# Side chain by side chain: a nanobody against a Toprim domain protein

The target is a Toprim domain-containing protein from Planococcaceae.

Target sequence: MHAVLVVEGKTDARAVRRVVHSNVAILQTYGTMSEYDIEQLLEPYESEPLFTMFDRDRTGDRLRAQCDALFFEAVHLVPPEPNVEVAETPPDVLRLIVAPYYALRKKDWL

Starting nanobody, numbered sequentially along the chain: EVQLVESGGGVVQPGGSLRLSCVASRIDFSSNIMAWYRQTPGNQRDWLATILTDGDANYADSVKGRFTVSRDNAKNTVYLQMNSLRPEDTALYYCRDSNYNYWGQGTLVTVSS

All structures here are computed rather than measured, so read every effect on binding as a prediction.

## 1. Binder positions 28, 54 and 56

As a variant of the starting design, the candidate with asparagine in place of both Asp28 (CDR1) and Asp54 (CDR2), and arginine in place of Asp56 (CDR2), is predicted to bind far more weakly.

Asp28 sits near the target's like-charged Glu81, while Asp54 forms a salt bridge with target Arg58, and Asp56 with Arg58 and Arg62. The candidate has no reliable pose. Trading an acidic pair for a positive charge beside those arginines is a plausible cause. The starting design remains the parent sequence.

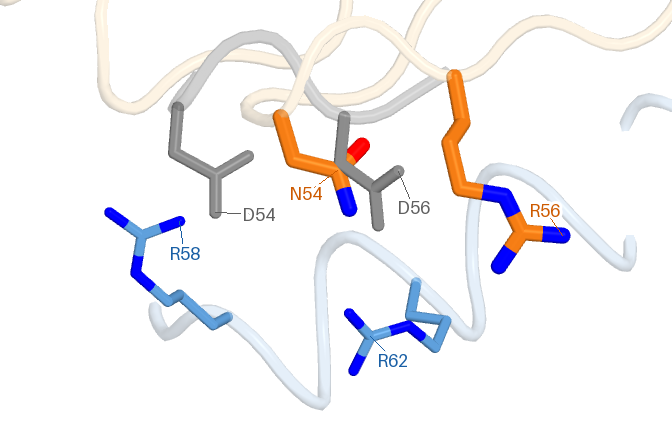
Arg56 and Asn54 near target Arg58 and Arg62, with old side chains gray, new ones orange and target residues blue. Only one of the repeated predictions is pictured each time, with dashes for its possible hydrogen bonds; the text goes by what most predictions agree on, which may be fewer bonds.

## 2. Binder positions 28, 58 and 99

As far as predicted binding goes, valine in place of Asp28, tyrosine in place of Asn58 (CDR2) and arginine in place of Asn99 (CDR3) are together detrimental.

In the parent, Asn58 brushes target Ala65, and Asn99 grazes target Asp61, Arg64, His76 and Val78. Such light contacts explain little, and the candidate's placement is uncertain. It is dropped.

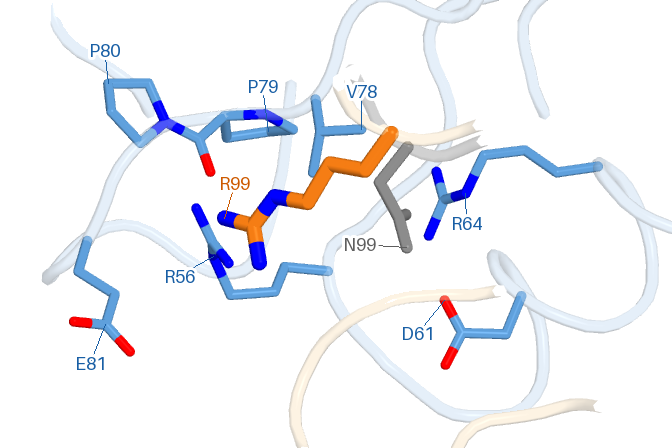
Arg99 overlaid on the parent's pose, near target Asp61, Arg64 and Val78.

## 3. Binder positions 52 and 54

With isoleucine in place of Leu52 (CDR2) and asparagine in place of Asp54, modelled binding weakens sharply.

Leu52 rests against Asp61 and Arg62 on a target helix. Isoleucine branches closer to the backbone, and asparagine lacks the charge that pairs with target Arg58. Either could matter, but no dependable pose emerges, and neither is kept.

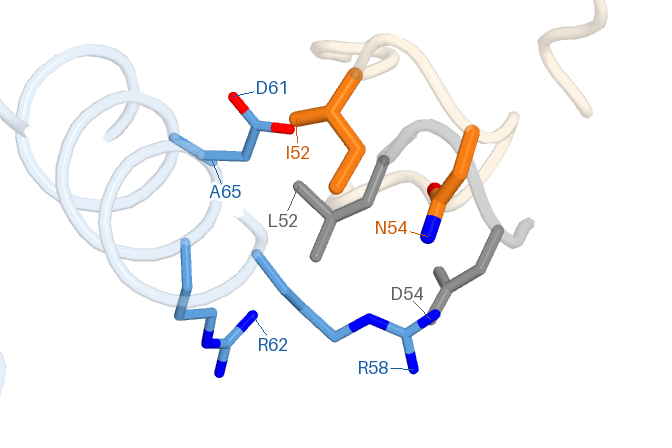
Ile52 and Asn54 beside target Arg58, Asp61, Arg62 and Ala65.

## 4. Binder position 52

Valine in place of Leu52 gives a binder predicted to be looser than the parent sequence.

The pose is again uncertain, but this substitution stands alone. Valine is shorter and may fail to reach target Asp61 and Arg62 as leucine does. Leu52 stays.

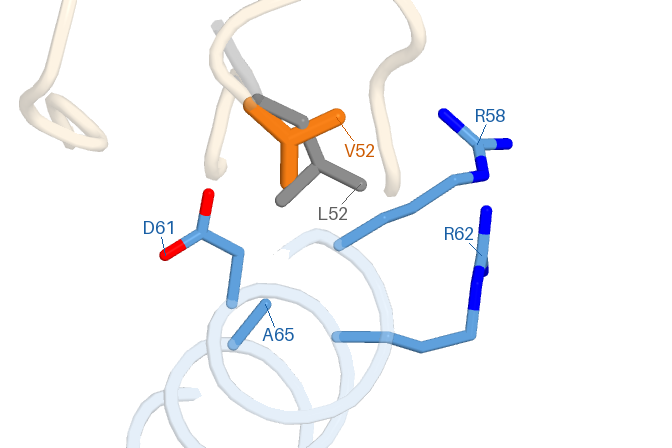
Val52 overlaid on the parent's pose, near target Asp61, Arg62 and Ala65.

## 5. Binder positions 52 and 99

My guess from the models is that phenylalanine in place of Leu52, with histidine in place of Asn99, greatly strengthens binding.

Phe52 keeps leucine's contacts and extends to target Ala65, whose small side chain plausibly leaves room for a ring. His99 turns glancing contacts into a hydrogen bond with target Asp61 and packing against Val78. The binder's framework Tyr37 also gains a hydrogen bond to the backbone of target Asp68. The credit cannot be divided, and both substitutions enter the parent sequence.

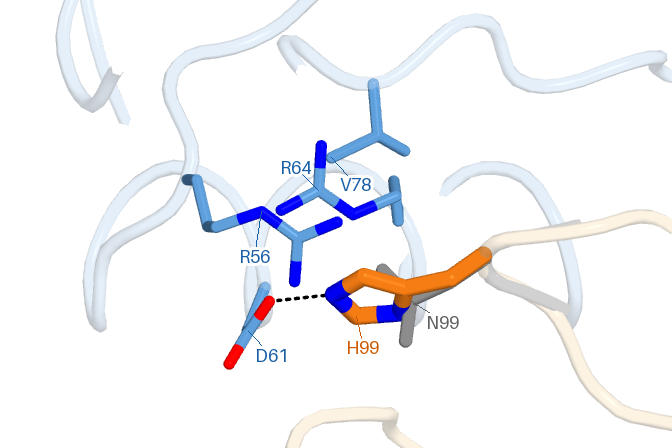
His99 in place of Asn99, among target Arg56, Asp61, Arg64 and Val78.

## 6. Binder positions 52 and 101

In the presence of isoleucine in place of Phe52 and arginine in place of Asn101 (CDR3), predicted binding appears greatly diminished.

Ile52 retains target Asp61 but loses Arg62 and Ala65. Asn101 lies against Val75 and His76 on a target strand and hydrogen-bonds to the His76 backbone; arginine keeps only Val75. New hydrogen bonds from binder Thr50 and Asn58 apparently cannot compensate. The parent stands.

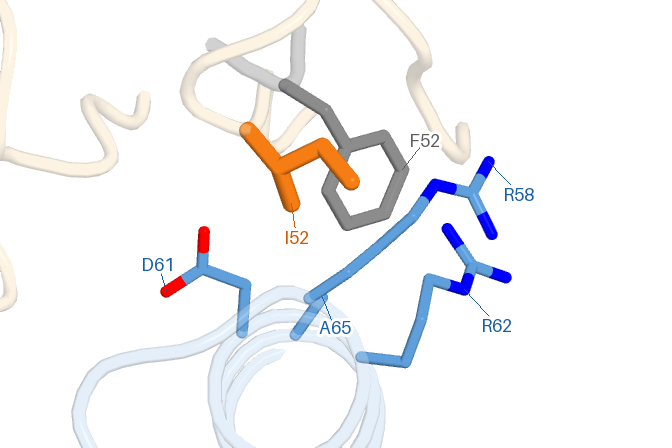
Ile52 in place of Phe52, near target Asp61, Arg62 and Ala65.

## 7. Binder positions 33 and 54

As a variant of the parent sequence, the candidate with arginine in place of Ile33 (CDR1) and glutamine in place of Asp54 is a much weaker binder in the models.

Ile33 nestles against target Asp61, Arg64 and Ala65. Arginine may be too long and charged for that spot, while glutamine cannot form Asp54's salt bridge. Without a trustworthy pose, both explanations are tentative. Neither substitution is retained.

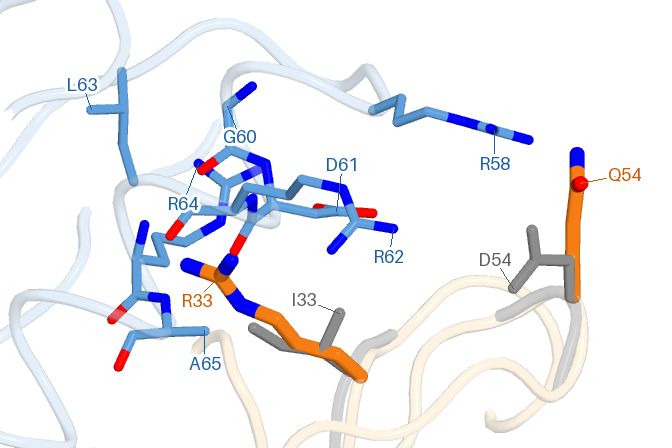
Arg33 and Gln54 overlaid on the parent's pose, near target Arg58, Asp61, Arg64 and Ala65.

## 8. Binder positions 56, 98 and 99

For predicted binding, asparagine in place of Asp56, glutamine in place of Ser98 (CDR3) and asparagine in place of His99 are strongly detrimental as a set.

The original residues engage target Arg62, Asp68 and Asp61, respectively. Glutamine may crowd the space where little serine hydrogen-bonds, but the candidate docks too uncertainly to tell. It is set aside.

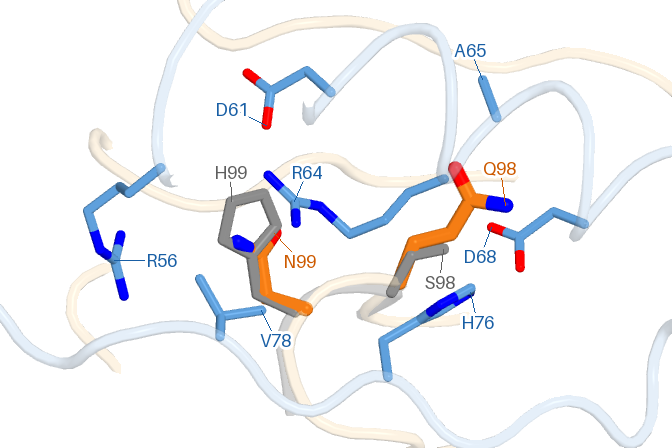
Gln98 and Asn99 overlaid on the parent's pose, near target Asp61, Arg64, Asp68 and His76.

## 9. Binder position 98

With valine in place of Ser98, predicted binding improves.

Serine's hydrogen bond to target Asp68 gives way to packing against Arg64, Asp68 and His76, and binder Tyr37 picks up a hydrogen bond to the Asp68 side chain. Charged residues have nonpolar stems too, and compact valine seems to fit among them. Val98 is carried forward.

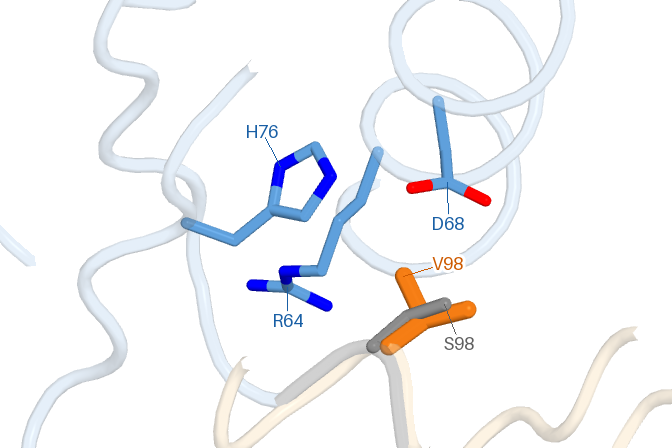
Val98 in place of Ser98, among target Arg64, Asp68 and His76.

## 10. Binder positions 52 and 99

Threonine in place of Phe52, with tryptophan in place of His99, gives a binder predicted to be far looser than the parent.

Threonine offers much less surface to the target helix, while tryptophan may be too bulky for histidine's place among target Asp61, Arg64 and Val78. No convincing pose is available to check either idea, and both substitutions are discarded.

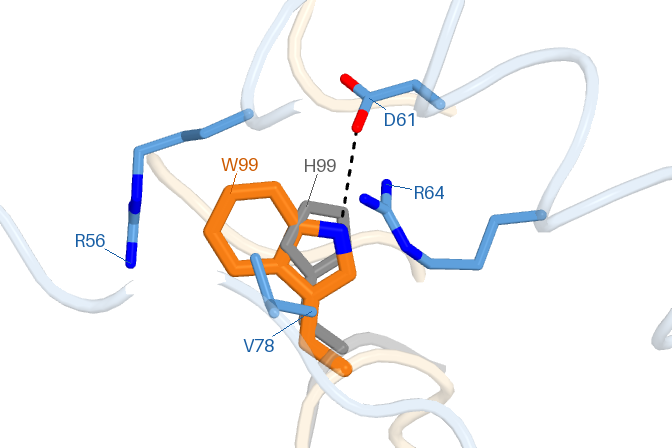
Trp99 in place of His99, near target Asp61, Arg64 and Val78.

## 11. Binder positions 56 and 100

My guess from the models is that glycine in place of Asp56, with phenylalanine in place of Tyr100 (CDR3), leaves binding about unchanged.

Asp56's salt bridge to target Arg62 disappears, as does Tyr100's faint contact with target Arg56. Neither replacement touches the target consistently, which suggests that both original side chains are dispensable. The parent is kept.

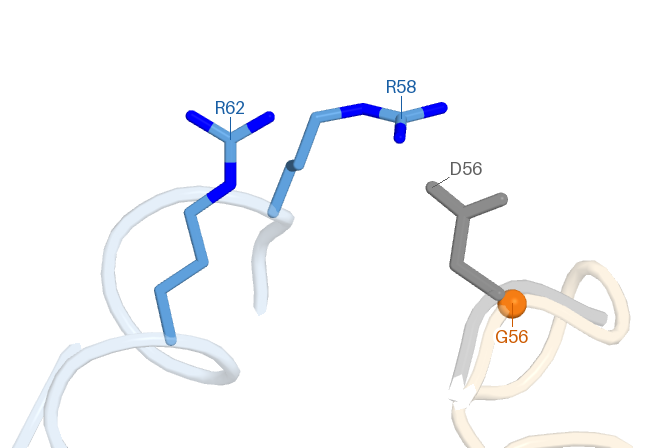
Gly56 in place of Asp56, near target Arg58 and Arg62.

## 12. Binder positions 96 and 101

In the presence of asparagine in place of Arg96 (CDR3) and serine in place of Asn101, modelled binding appears severely reduced.

Arg96 forms a salt bridge with target Asp68 and a hydrogen bond to the Ala74 backbone; asparagine makes no lasting contact. Ser101 loses the bond to the target's His76 backbone and only skims Ala74 and His76. Both side chains are probably too short, and the candidate is rejected.

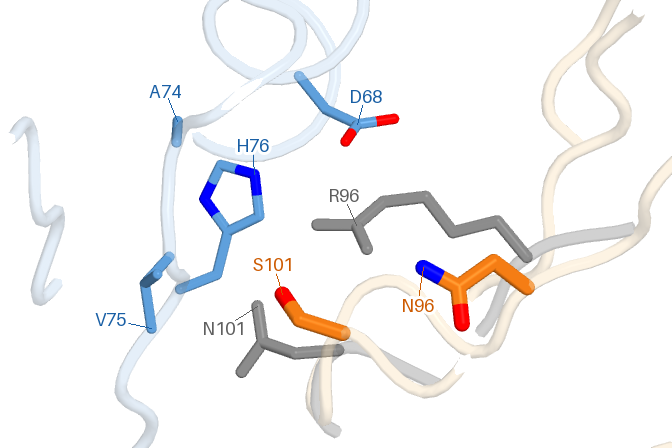
Asn96 and Ser101 facing target Asp68, Ala74, Val75 and His76.

## 13. Binder position 58

As a variant of the parent sequence, glutamine in place of Asn58 is predicted to bind about equally well.

Asn58 makes no consistent contact, and the longer glutamine merely grazes target Arg62. The position seems peripheral, and Asn58 stays.

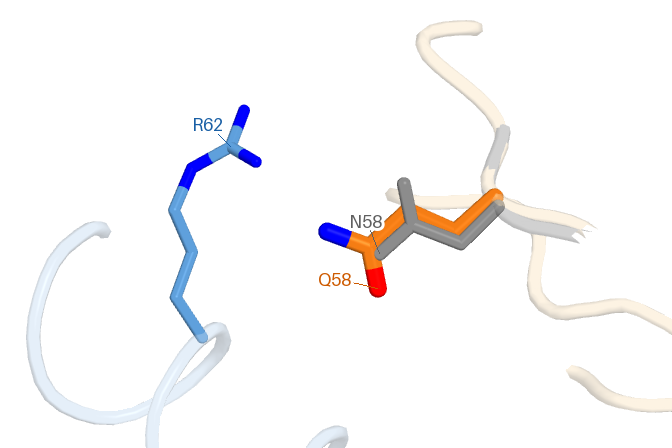
Gln58 in place of Asn58, near target Arg62.

## 14. Binder positions 33, 99 and 100

As far as predicted binding goes, leucine in place of Ile33, asparagine in place of His99 and arginine in place of Tyr100 are jointly beneficial.

Leu33 covers target Ala65 as well as Asp61 and Arg64. Asn99 keeps target Val78 but gives up Arg64 and the hydrogen bond to Asp61, so that bond looks optional. Arg100 finds no regular partner. Leucine's fit may explain the gain, though it is never tested alone. All three join the parent sequence.

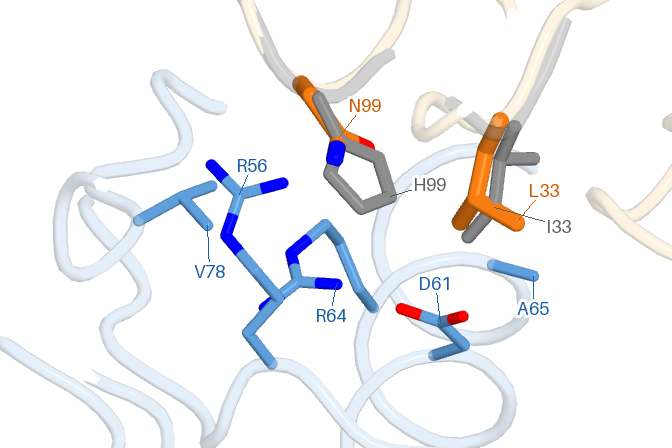
Leu33 and Asn99 beside target Asp61, Arg64, Ala65 and Val78.

## 15. Binder position 101

With leucine in place of Asn101, predicted binding weakens greatly.

Leucine is similar in size and still lies against target Val75 and His76, but it cannot hydrogen-bond to the His76 backbone. That points to the bond as the important feature, consistent with its loss in the arginine and serine candidates. Asn101 is retained.

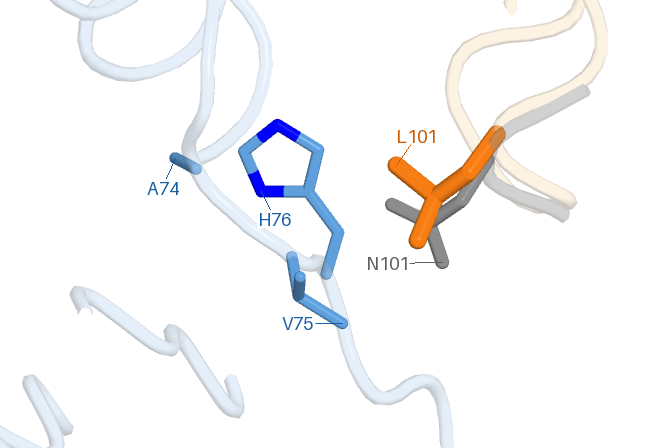
Leu101 in place of Asn101, beside target Ala74, Val75 and His76.

## 16. Binder positions 33 and 99

Tyrosine in place of Leu33, with isoleucine in place of Asn99, gives a binder predicted to be much looser than the parent.

Tyr33 touches the same target residues as leucine, and Ile99 adds Arg64 to Val78. Farther away, however, binder Tyr37 loses its bond to the target's Asp68 backbone, and both Tyr37 and Gln44 lose contact with target Phe72. The added bulk may shift the whole nanobody. Neither substitution is kept.

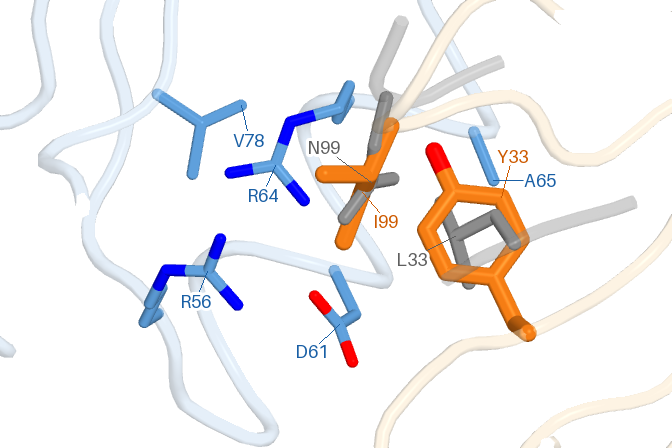
Tyr33 and Ile99 near target Asp61, Arg64, Ala65 and Val78.

## What this target wants

Candidate 14 is the best overall, with a confidently modelled interface and predicted binding far stronger than at the start. It differs from the starting design at Leu33, Phe52, Val98 and Arg100.

Final sequence: EVQLVESGGGVVQPGGSLRLSCVASRIDFSSNLMAWYRQTPGNQRDWLATIFTDGDANYADSVKGRFTVSRDNAKNTVYLQMNSLRPEDTALYYCRDVNRNYWGQGTLVTVSS

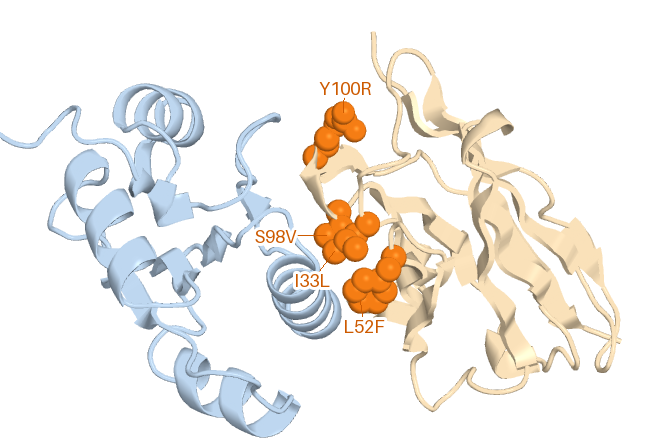
The final complex, with the target pale blue, the binder pale orange and side chains that differ from the start as orange spheres.

The predictions favor well-fitted nonpolar side chains against the target helix running from Asp61 to Asp68: leucine at binder position 33, phenylalanine at 52 and valine at 98. Of these, only valine's gain is isolated.

They also favor keeping specific polar partners. The clearest is binder Asn101, bonded to the target's His76 backbone. Binder Arg96 pairs with target Asp68, and binder Asp54 with target Arg58, though neither is ever changed alone. In the binder's framework, Tyr37 bonds to target Asp68 and joins Gln44 and Arg45 against target Phe72. Binder positions 56, 58 and 100 tolerate some change.

The predictions argue against side chains that branch near the backbone at 52 (valine, isoleucine, threonine) and against losing the hydrogen bond at 101. On evidence from combined substitutions only, they also discourage arginine at 56, arginine or tyrosine at 33, and arginine, tryptophan or isoleucine at 99.